A binder for this site on a DUF1292 domain-containing protein faces a mixed chemical problem: it must cover hydrophobic side chains, satisfy exposed backbone groups and accommodate the many acidic residues around them.

Target sequence: MTEYSREDLKWTDSLRLAFGAHVELEEENGKSHPYDLLAEFEVKGQQYAVLRSSLRPYDEVELLRVLPGSEGQIMPELVTIDDDDEWENISELYDECTLPIDED

Starting minibinder: PKKYYIKVDMSKPKDSPEELIEKIEIRYERIKQSSGEARGALISIFLYLVVMLITAIKNELENN

This is the structural model for those sequences.
Amino acid sequence: MTEYSREDLKWTDSLRLAFGAHVELEEENGKSHPYDLLAEFEVKGQQYAVLRSSLRPYDEVELLRVLPGSEGQIMPELVTIDDDDEWENISELYDECTLPIDED
Amino acid sequence: PKKYYIKVDMSKPKDSPEELIEKIEIRYERIKQSSGEARGALISIFLYLVVMLITAIKNELENN
Repeated sequence: MTEYSREDLKWTDSLRLAFGAHVELEEENGKSHPYDLLAEFEVKGQQYAVLRSSLRPYDEVELLRVLPGSEGQIMPELVTIDDDDEWENISELYDECTLPIDED
Repeated sequence: PKKYYIKVDMSKPKDSPEELIEKIEIRYERIKQSSGEARGALISIFLYLVVMLITAIKNELENN
């Protein structure tokens, strides 16, 4: 839990290169909403993405895990992080690596 | 957990076959350097690019 440091976060571009910076995400209810892909990174073998609603750009960003496609699907899955410790640790690490030095 | 899927139009690749080949090569090198669940996610993206390449080639041949 307290083992994460800035060096553990590695910026990636796999989603951006494949799908672009502006994507539509389809939810389980079948509705699609546009999002901006703000960042992607890997921490200790886990892939994450940070997205912001294009329709509501002032809403809190979404931090999602990027998983392999499930059975029969080639598309990756983006899923919410149910583990509160994981969510907090990864969110704090992302914030540390993106915040200006003179702003805490 | 809540699941999201990126919505794509697989019938209309935006990239040329040549651009897709380059992207596929870059992704393959990234997969070789990855491990764990992150590797699985990269493989999914790689497979998507391969499908897009096949579709782009097919579209190009149908227009000739």

All structures and outcomes here are computed rather than measured, with each effect inferred by comparing predicted interfaces.

In the starting model, a short strand of the 64-residue binder makes backbone hydrogen bonds with target Glu26 and Leu78. The binder's first helix lies against target Asp13, Ser14 and Leu17, and its second helix extends from target Glu42 to Phe19 and Met75. Each variant carries one edit to the binder and is compared with the reference, the best design up to that point.

## Variant 1: Ser44Phe

In the prediction, the Ser44Phe variant looks like a worse binder than the reference. Ser44, on the binder's second helix, hydrogen-bonds to the backbone of target Gly69 and rests against Pro76. Phenylalanine touches much more of this target loop, including Pro68, Gln73, Ile74 and Met75, but has no hydroxyl. The wider contact apparently fails to compensate for the lost bond or the added bulk.

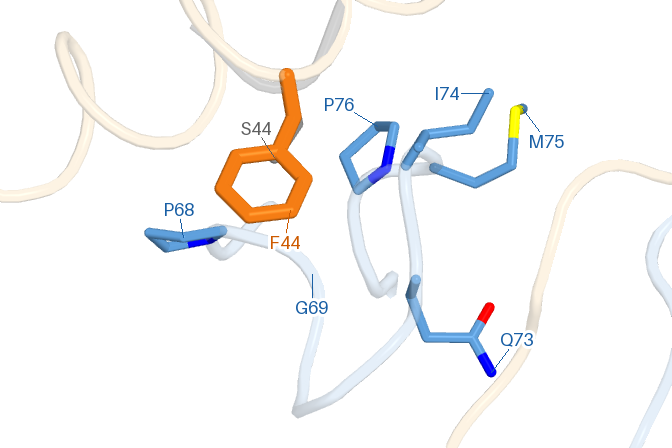
Ser44Phe beside target Pro68, Gly69 and Gln73 to Pro76, with the old side chain in gray, the new one in orange and target residues in blue. Throughout, dashed lines are the polar contacts of just the one model drawn; the description keeps to bonds found in a majority of the models.

## Variant 2: Tyr4Phe

Introduced into the binder, Tyr4Phe gives a predicted affinity that is essentially conserved. Either ring at this strand position contacts target Leu25, Glu27, Leu64 and Leu78, and the backbone bond to Leu78 persists. The hydroxyl appears dispensable, but removing it offers no advantage, and the reference keeps Tyr4.

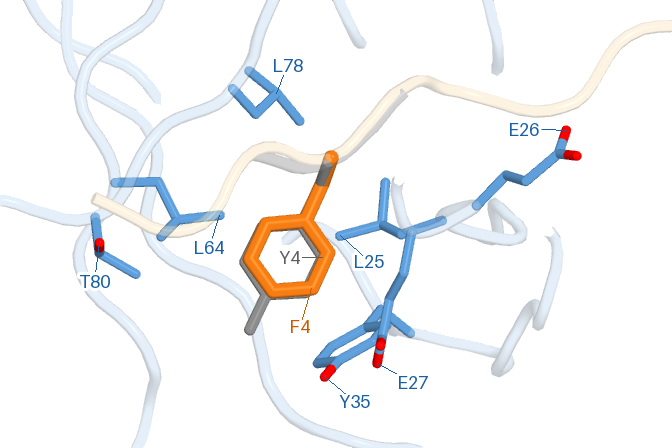
Tyr4Phe among target Leu25, Glu27, Leu64 and Leu78.

## Variant 3: Ser44Leu

Under Ser44Leu, modelled binding to the target is worse. Leucine lies against target Pro68 and Pro76 but gives up the hydrogen bond to Gly69, while binder Met10 and Tyr48 lose contact with target Met75. An aliphatic and an aromatic replacement both fare poorly, which suggests that serine's small size or its hydroxyl matters. Ser44 stays.

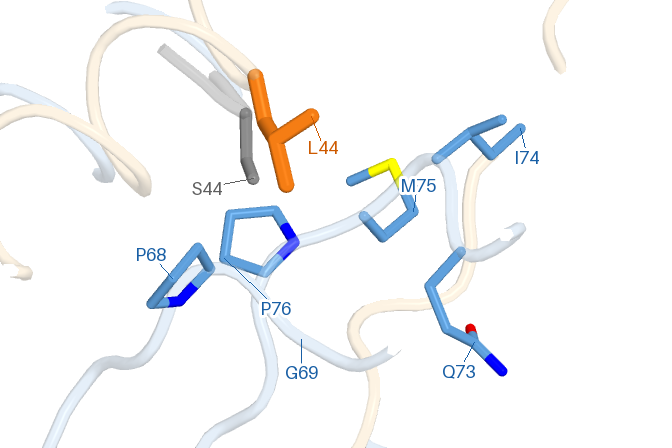
Ser44Leu beside target Pro68, Gly69 and Pro76.

## Variant 4: Tyr4Leu

For the binder carrying Tyr4Leu, the computed association with the target is on par with the reference. The shorter side chain no longer reaches target Leu64, but it still meets Leu25, Glu27 and Leu78, and the backbone pairing holds. A moderately sized hydrophobic residue seems sufficient here. The edit is not carried forward.

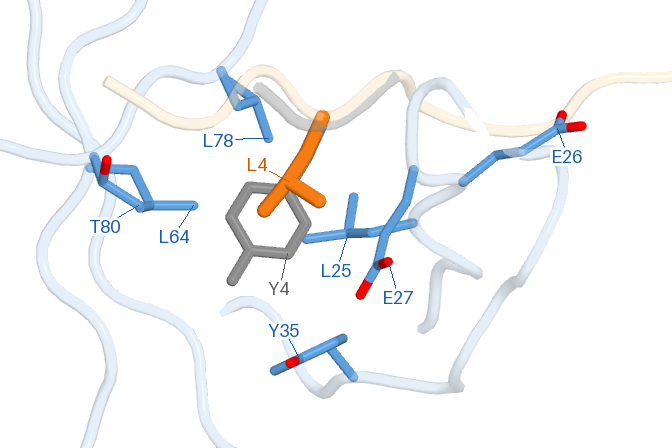
Tyr4Leu with target Leu25, Glu27, Leu64 and Leu78.

## Variant 5: Pro1Asn

The complex formed by the target and the binder bearing Pro1Asn is predicted to be about as tight as with the reference. At the binder's N terminus, proline's contact with target Asp82 gives way to a hydrogen bond from asparagine to the backbone of target Thr80. These peripheral interactions may be of similar value, and Pro1 remains.

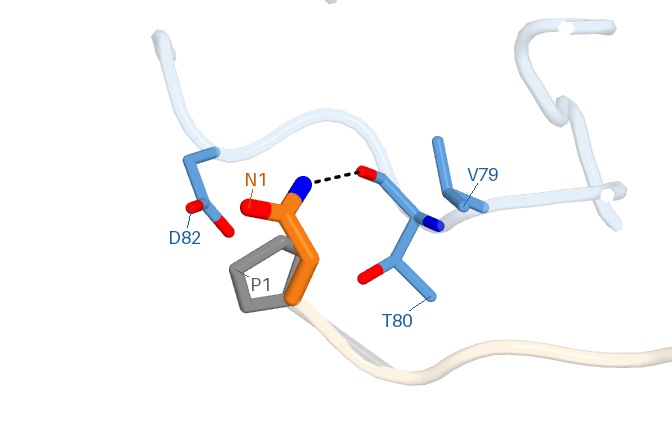
Pro1Asn near target Val79, Thr80 and Asp82.

## Variant 6: Arg30His

With Arg30His, the predicted hold of the binder on the target tightens markedly. Arg30, on the binder's first helix, forms a salt bridge with target Asp13, whereas histidine sits against neighbouring Thr12. A compact ring may suit this target loop better than a long, flexible cation, although the contacts alone do not explain so large a gain. This variant becomes the reference.

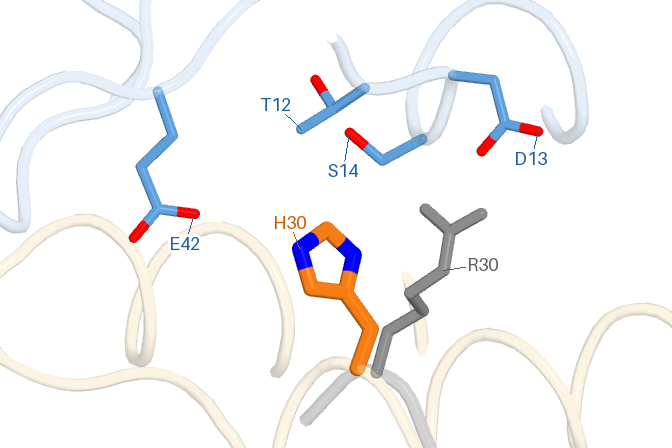
Arg30His near target Thr12, Asp13, Ser14 and Glu42.

## Variant 7: Ser44Tyr

As modelled, the Ser44Tyr variant looks like a far worse binder than the reference. Tyrosine replaces the serine that bonds to the backbone of target Gly69, and the variant cannot be placed reliably on the target, so its contacts are unknown. A hydroxyl at the end of a bulky ring probably cannot substitute for one held close to the helix. The edit is discarded.

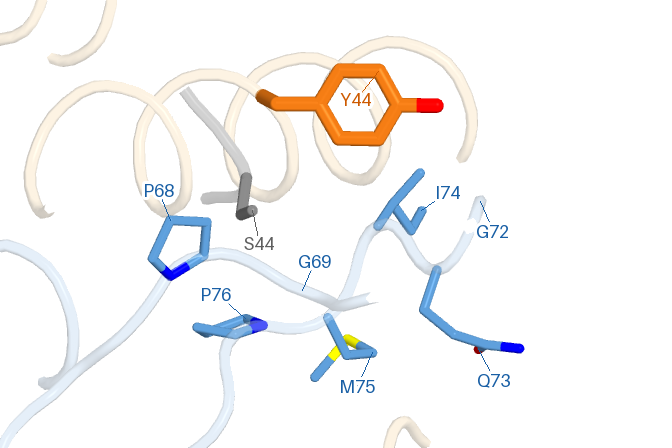
Ser44Tyr laid onto the pose of the reference, beside target Pro68, Gly69 and Gly72 to Pro76.

## Variant 8: Gly40Leu

Introduced into the binder, Gly40Leu gives a computed affinity that is severely compromised. Gly40, a helical turn from binder Ser44, only grazes target Pro68. Leucine makes fuller contact with that proline, but among several other shifts, binder Ser44 loses its hydrogen bond to target Gly69. The added bulk plausibly changes how the target loop sits on the helix. Gly40 is retained.

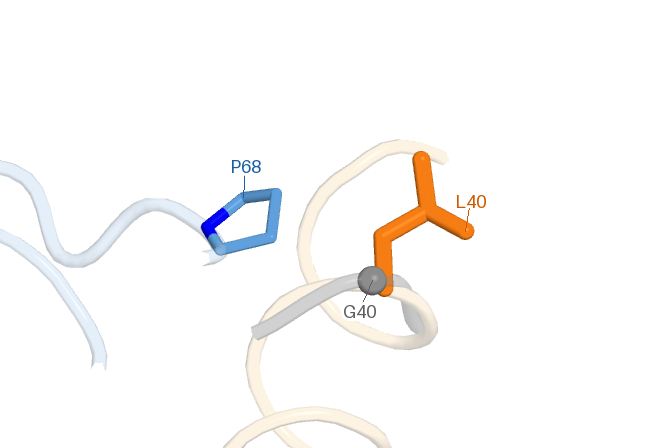
Gly40Leu facing target Pro68.

## Variant 9: Ile6Tyr

Under Ile6Tyr, predicted binding to the target is largely unaffected. Ile6, on the binder strand, contacts target Phe19, Val23 and Leu78, and tyrosine extends this to Leu15 and Leu25. However, binder Tyr5 loses its hydrogen bond to target Glu77, and binder Met10 parts from target Met75. The hydrophobic patch accepts a larger ring, with gains and losses perhaps cancelling, and Ile6 stays.

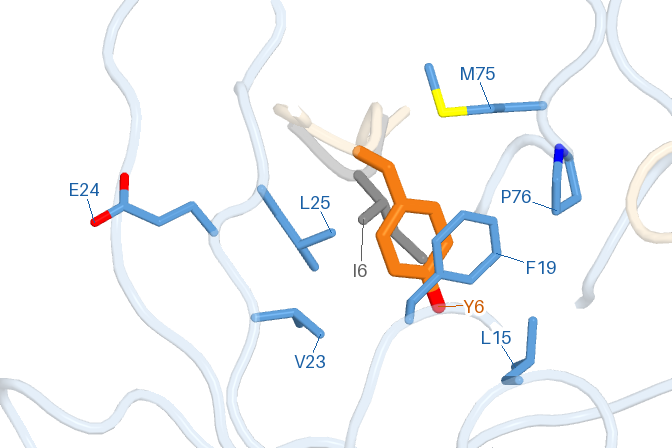
Ile6Tyr among target Leu15, Phe19, Val23 and Leu25.

## Variant 10: Tyr48Met

For the binder carrying Tyr48Met, the modelled association is strongly disfavored relative to the reference. Tyr48, on the binder's second helix, covers target Ala18, Phe19 and Met75. Methionine trades Ala18 for target Ile74, and binder Val8 and Met10 both lose touch with target Met75. The broad, rigid ring may organize this hydrophobic cluster in a way that a flexible chain cannot. The reference keeps Tyr48.

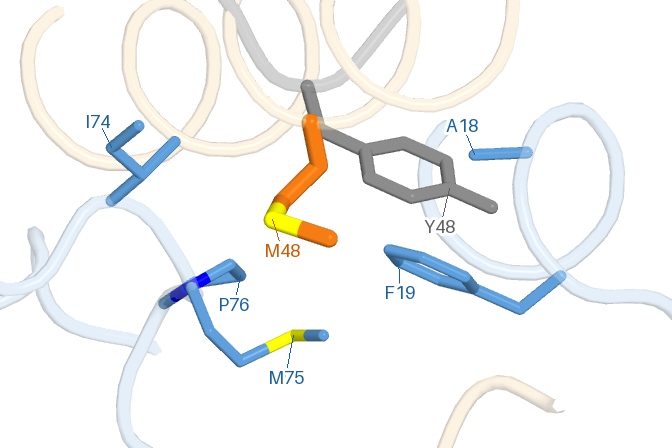
Tyr48Met with target Ala18, Phe19, Ile74 and Met75.

## Variant 11: Tyr5Phe

The complex with the binder bearing Tyr5Phe is expected to be about as stable as that of the reference. This strand residue loses its hydrogen bond to target Glu77, but its ring still lies against that glutamate and its backbone still pairs with target Glu26. The hydroxyl seems to add little, possibly because water competes for the carboxylate. The edit is not adopted.

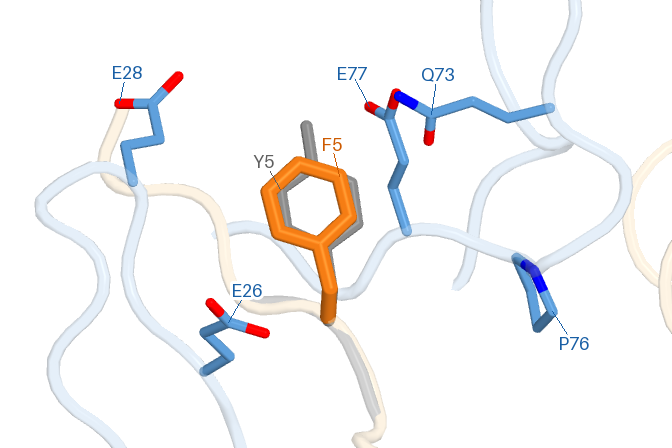
Tyr5Phe near target Glu26, Glu28 and Glu77.

## Variant 12: Arg27Val

With Arg27Val, the computed hold of the binder on the target tightens. Valine preserves this first-helix position's contact with target Ser14 but gives up the salt bridge to Asp13. Binder His30 now leaves target Thr12 to hydrogen-bond with Asp13, and binder Ser35 gains hydrogen bonds to target Glu42. Removing the long arginine may allow these other residues to settle against the target. This variant, Arg27Val+Arg30His, becomes the reference.

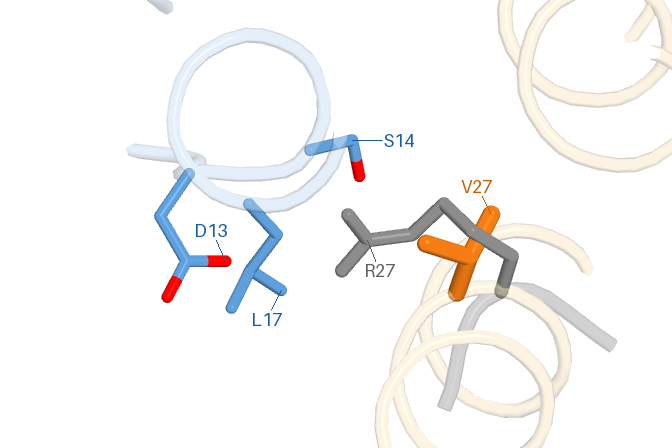
Arg27Val beside target Asp13, Ser14 and Leu17.

## Variant 13: Met10Phe

In the prediction, the Met10Phe variant looks like neither a better nor a worse binder than the reference. From the loop after the binder strand, both side chains contact target Ile74 and Met75. The ring finds no new partner, consistent with either hydrophobic residue serving equally well, and Met10 remains.

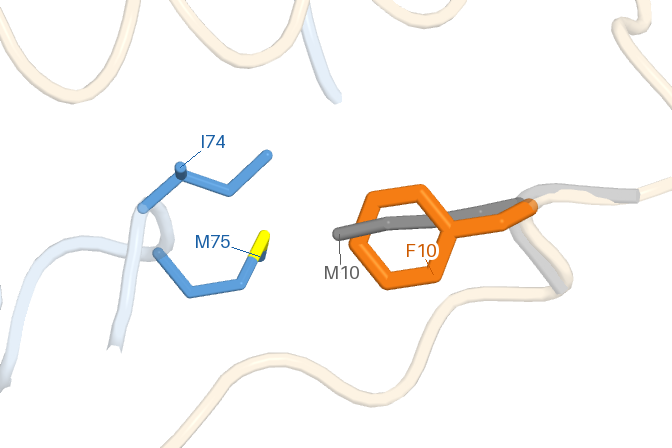
Met10Phe next to target Ile74 and Met75.

## Variant 14: Val27Ser

Introduced into the binder, Val27Ser leaves the expected affinity about the same. Serine loses valine's contact with target Ser14 and only brushes Leu17. Elsewhere, binder Lys3 gains a salt bridge to target Glu77, while binder Glu37 loses contact with target Leu67 and Pro68. The tolerance for serine suggests that the earlier gain owes more to removing arginine than to valine's packing. The reference keeps Val27.

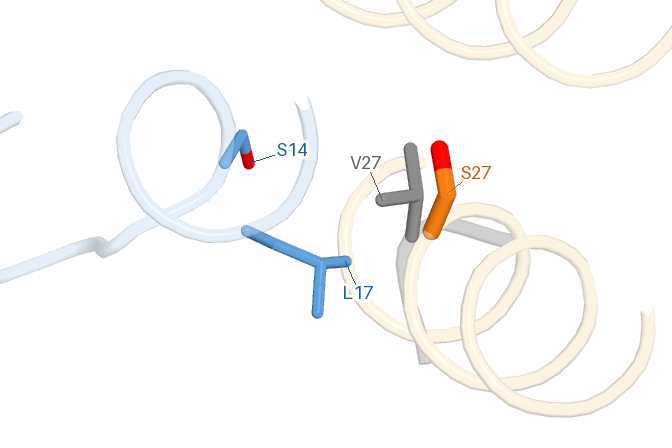
Val27Ser near target Ser14 and Leu17.

## Variant 15: Ser34Val

Under Ser34Val, modelled binding to the target is essentially unchanged. Ser34, in the loop between the binder's helices, scarcely reaches target Glu42. Valine rests against that glutamate, but binder Ser35 loses its hydrogen bonds to it. Nonpolar contact appears to replace polar contact without net benefit, and the edit is set aside.

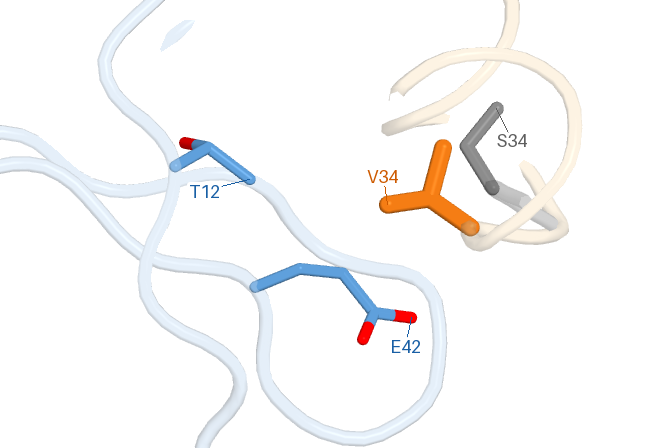
Ser34Val near target Thr12 and Glu42.

## Variant 16: Leu42His

For the binder carrying Leu42His, the predicted association with the target is favored over the reference. Leu42, on the binder's second helix, makes only marginal contact with target Ser14. Histidine fits against target Thr12 and Gln47 and hydrogen-bonds to Ser14 and Gln47, while binder Ala41 trades target Leu67 for Gln47. An imidazole, able to donate and accept hydrogen bonds, probably suits this polar patch better than a hydrocarbon. The edit is carried forward.

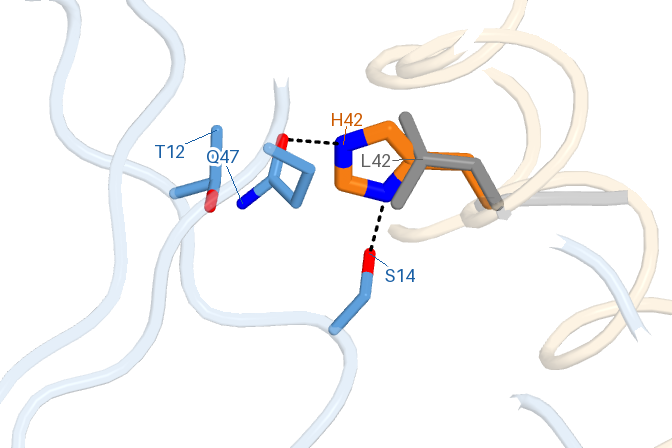
Leu42His among target Thr12, Ser14 and Gln47.

## Resulting design and site preferences

The best design is Arg27Val+Arg30His+Leu42His. It is predicted to bind far better than the starting design, and its interface is modelled with confidence.

Final sequence: PKKYYIKVDMSKPKDSPEELIEKIEIVYEHIKQSSGEARGAHISIFLYLVVMLITAIKNELENN

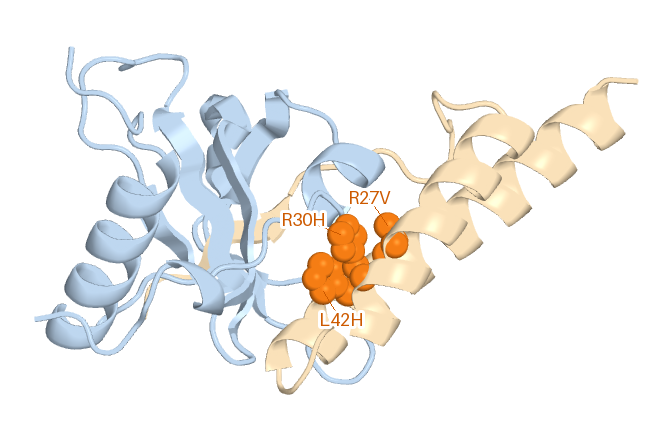
The final complex, with the target in pale blue, the binder in pale orange and the side chains of Arg27Val+Arg30His+Leu42His as orange spheres.

The predictions favor compact residues opposite the polar patch formed by target Thr12, Asp13, Ser14 and Gln47. Histidines at binder positions 30 and 42 combine packing with hydrogen bonding, and a small residue, valine or serine, suffices at 27. Arginine is less favorable at both 27 and 30 despite its salt bridges, so charge complementarity alone is a poor guide to this acidic target.

Along the binder strand, the models retain backbone pairing with target Glu26 and Leu78 while allowing some freedom in the side chains: tyrosine, phenylalanine or leucine at 4, tyrosine or phenylalanine at 5, and isoleucine or tyrosine at 6. The edits tested at binder loop positions 1, 10 and 34 make little difference.

The binder's second helix is more demanding. The predictions favor aromatic Tyr48 over target Ala18, Phe19 and Met75, glycine at 40 opposite target Pro68, and serine at 44 bonded to the backbone of target Gly69. They argue against flexible methionine at 48 and against bulky residues at 40 or 44, even where these add contact with the target.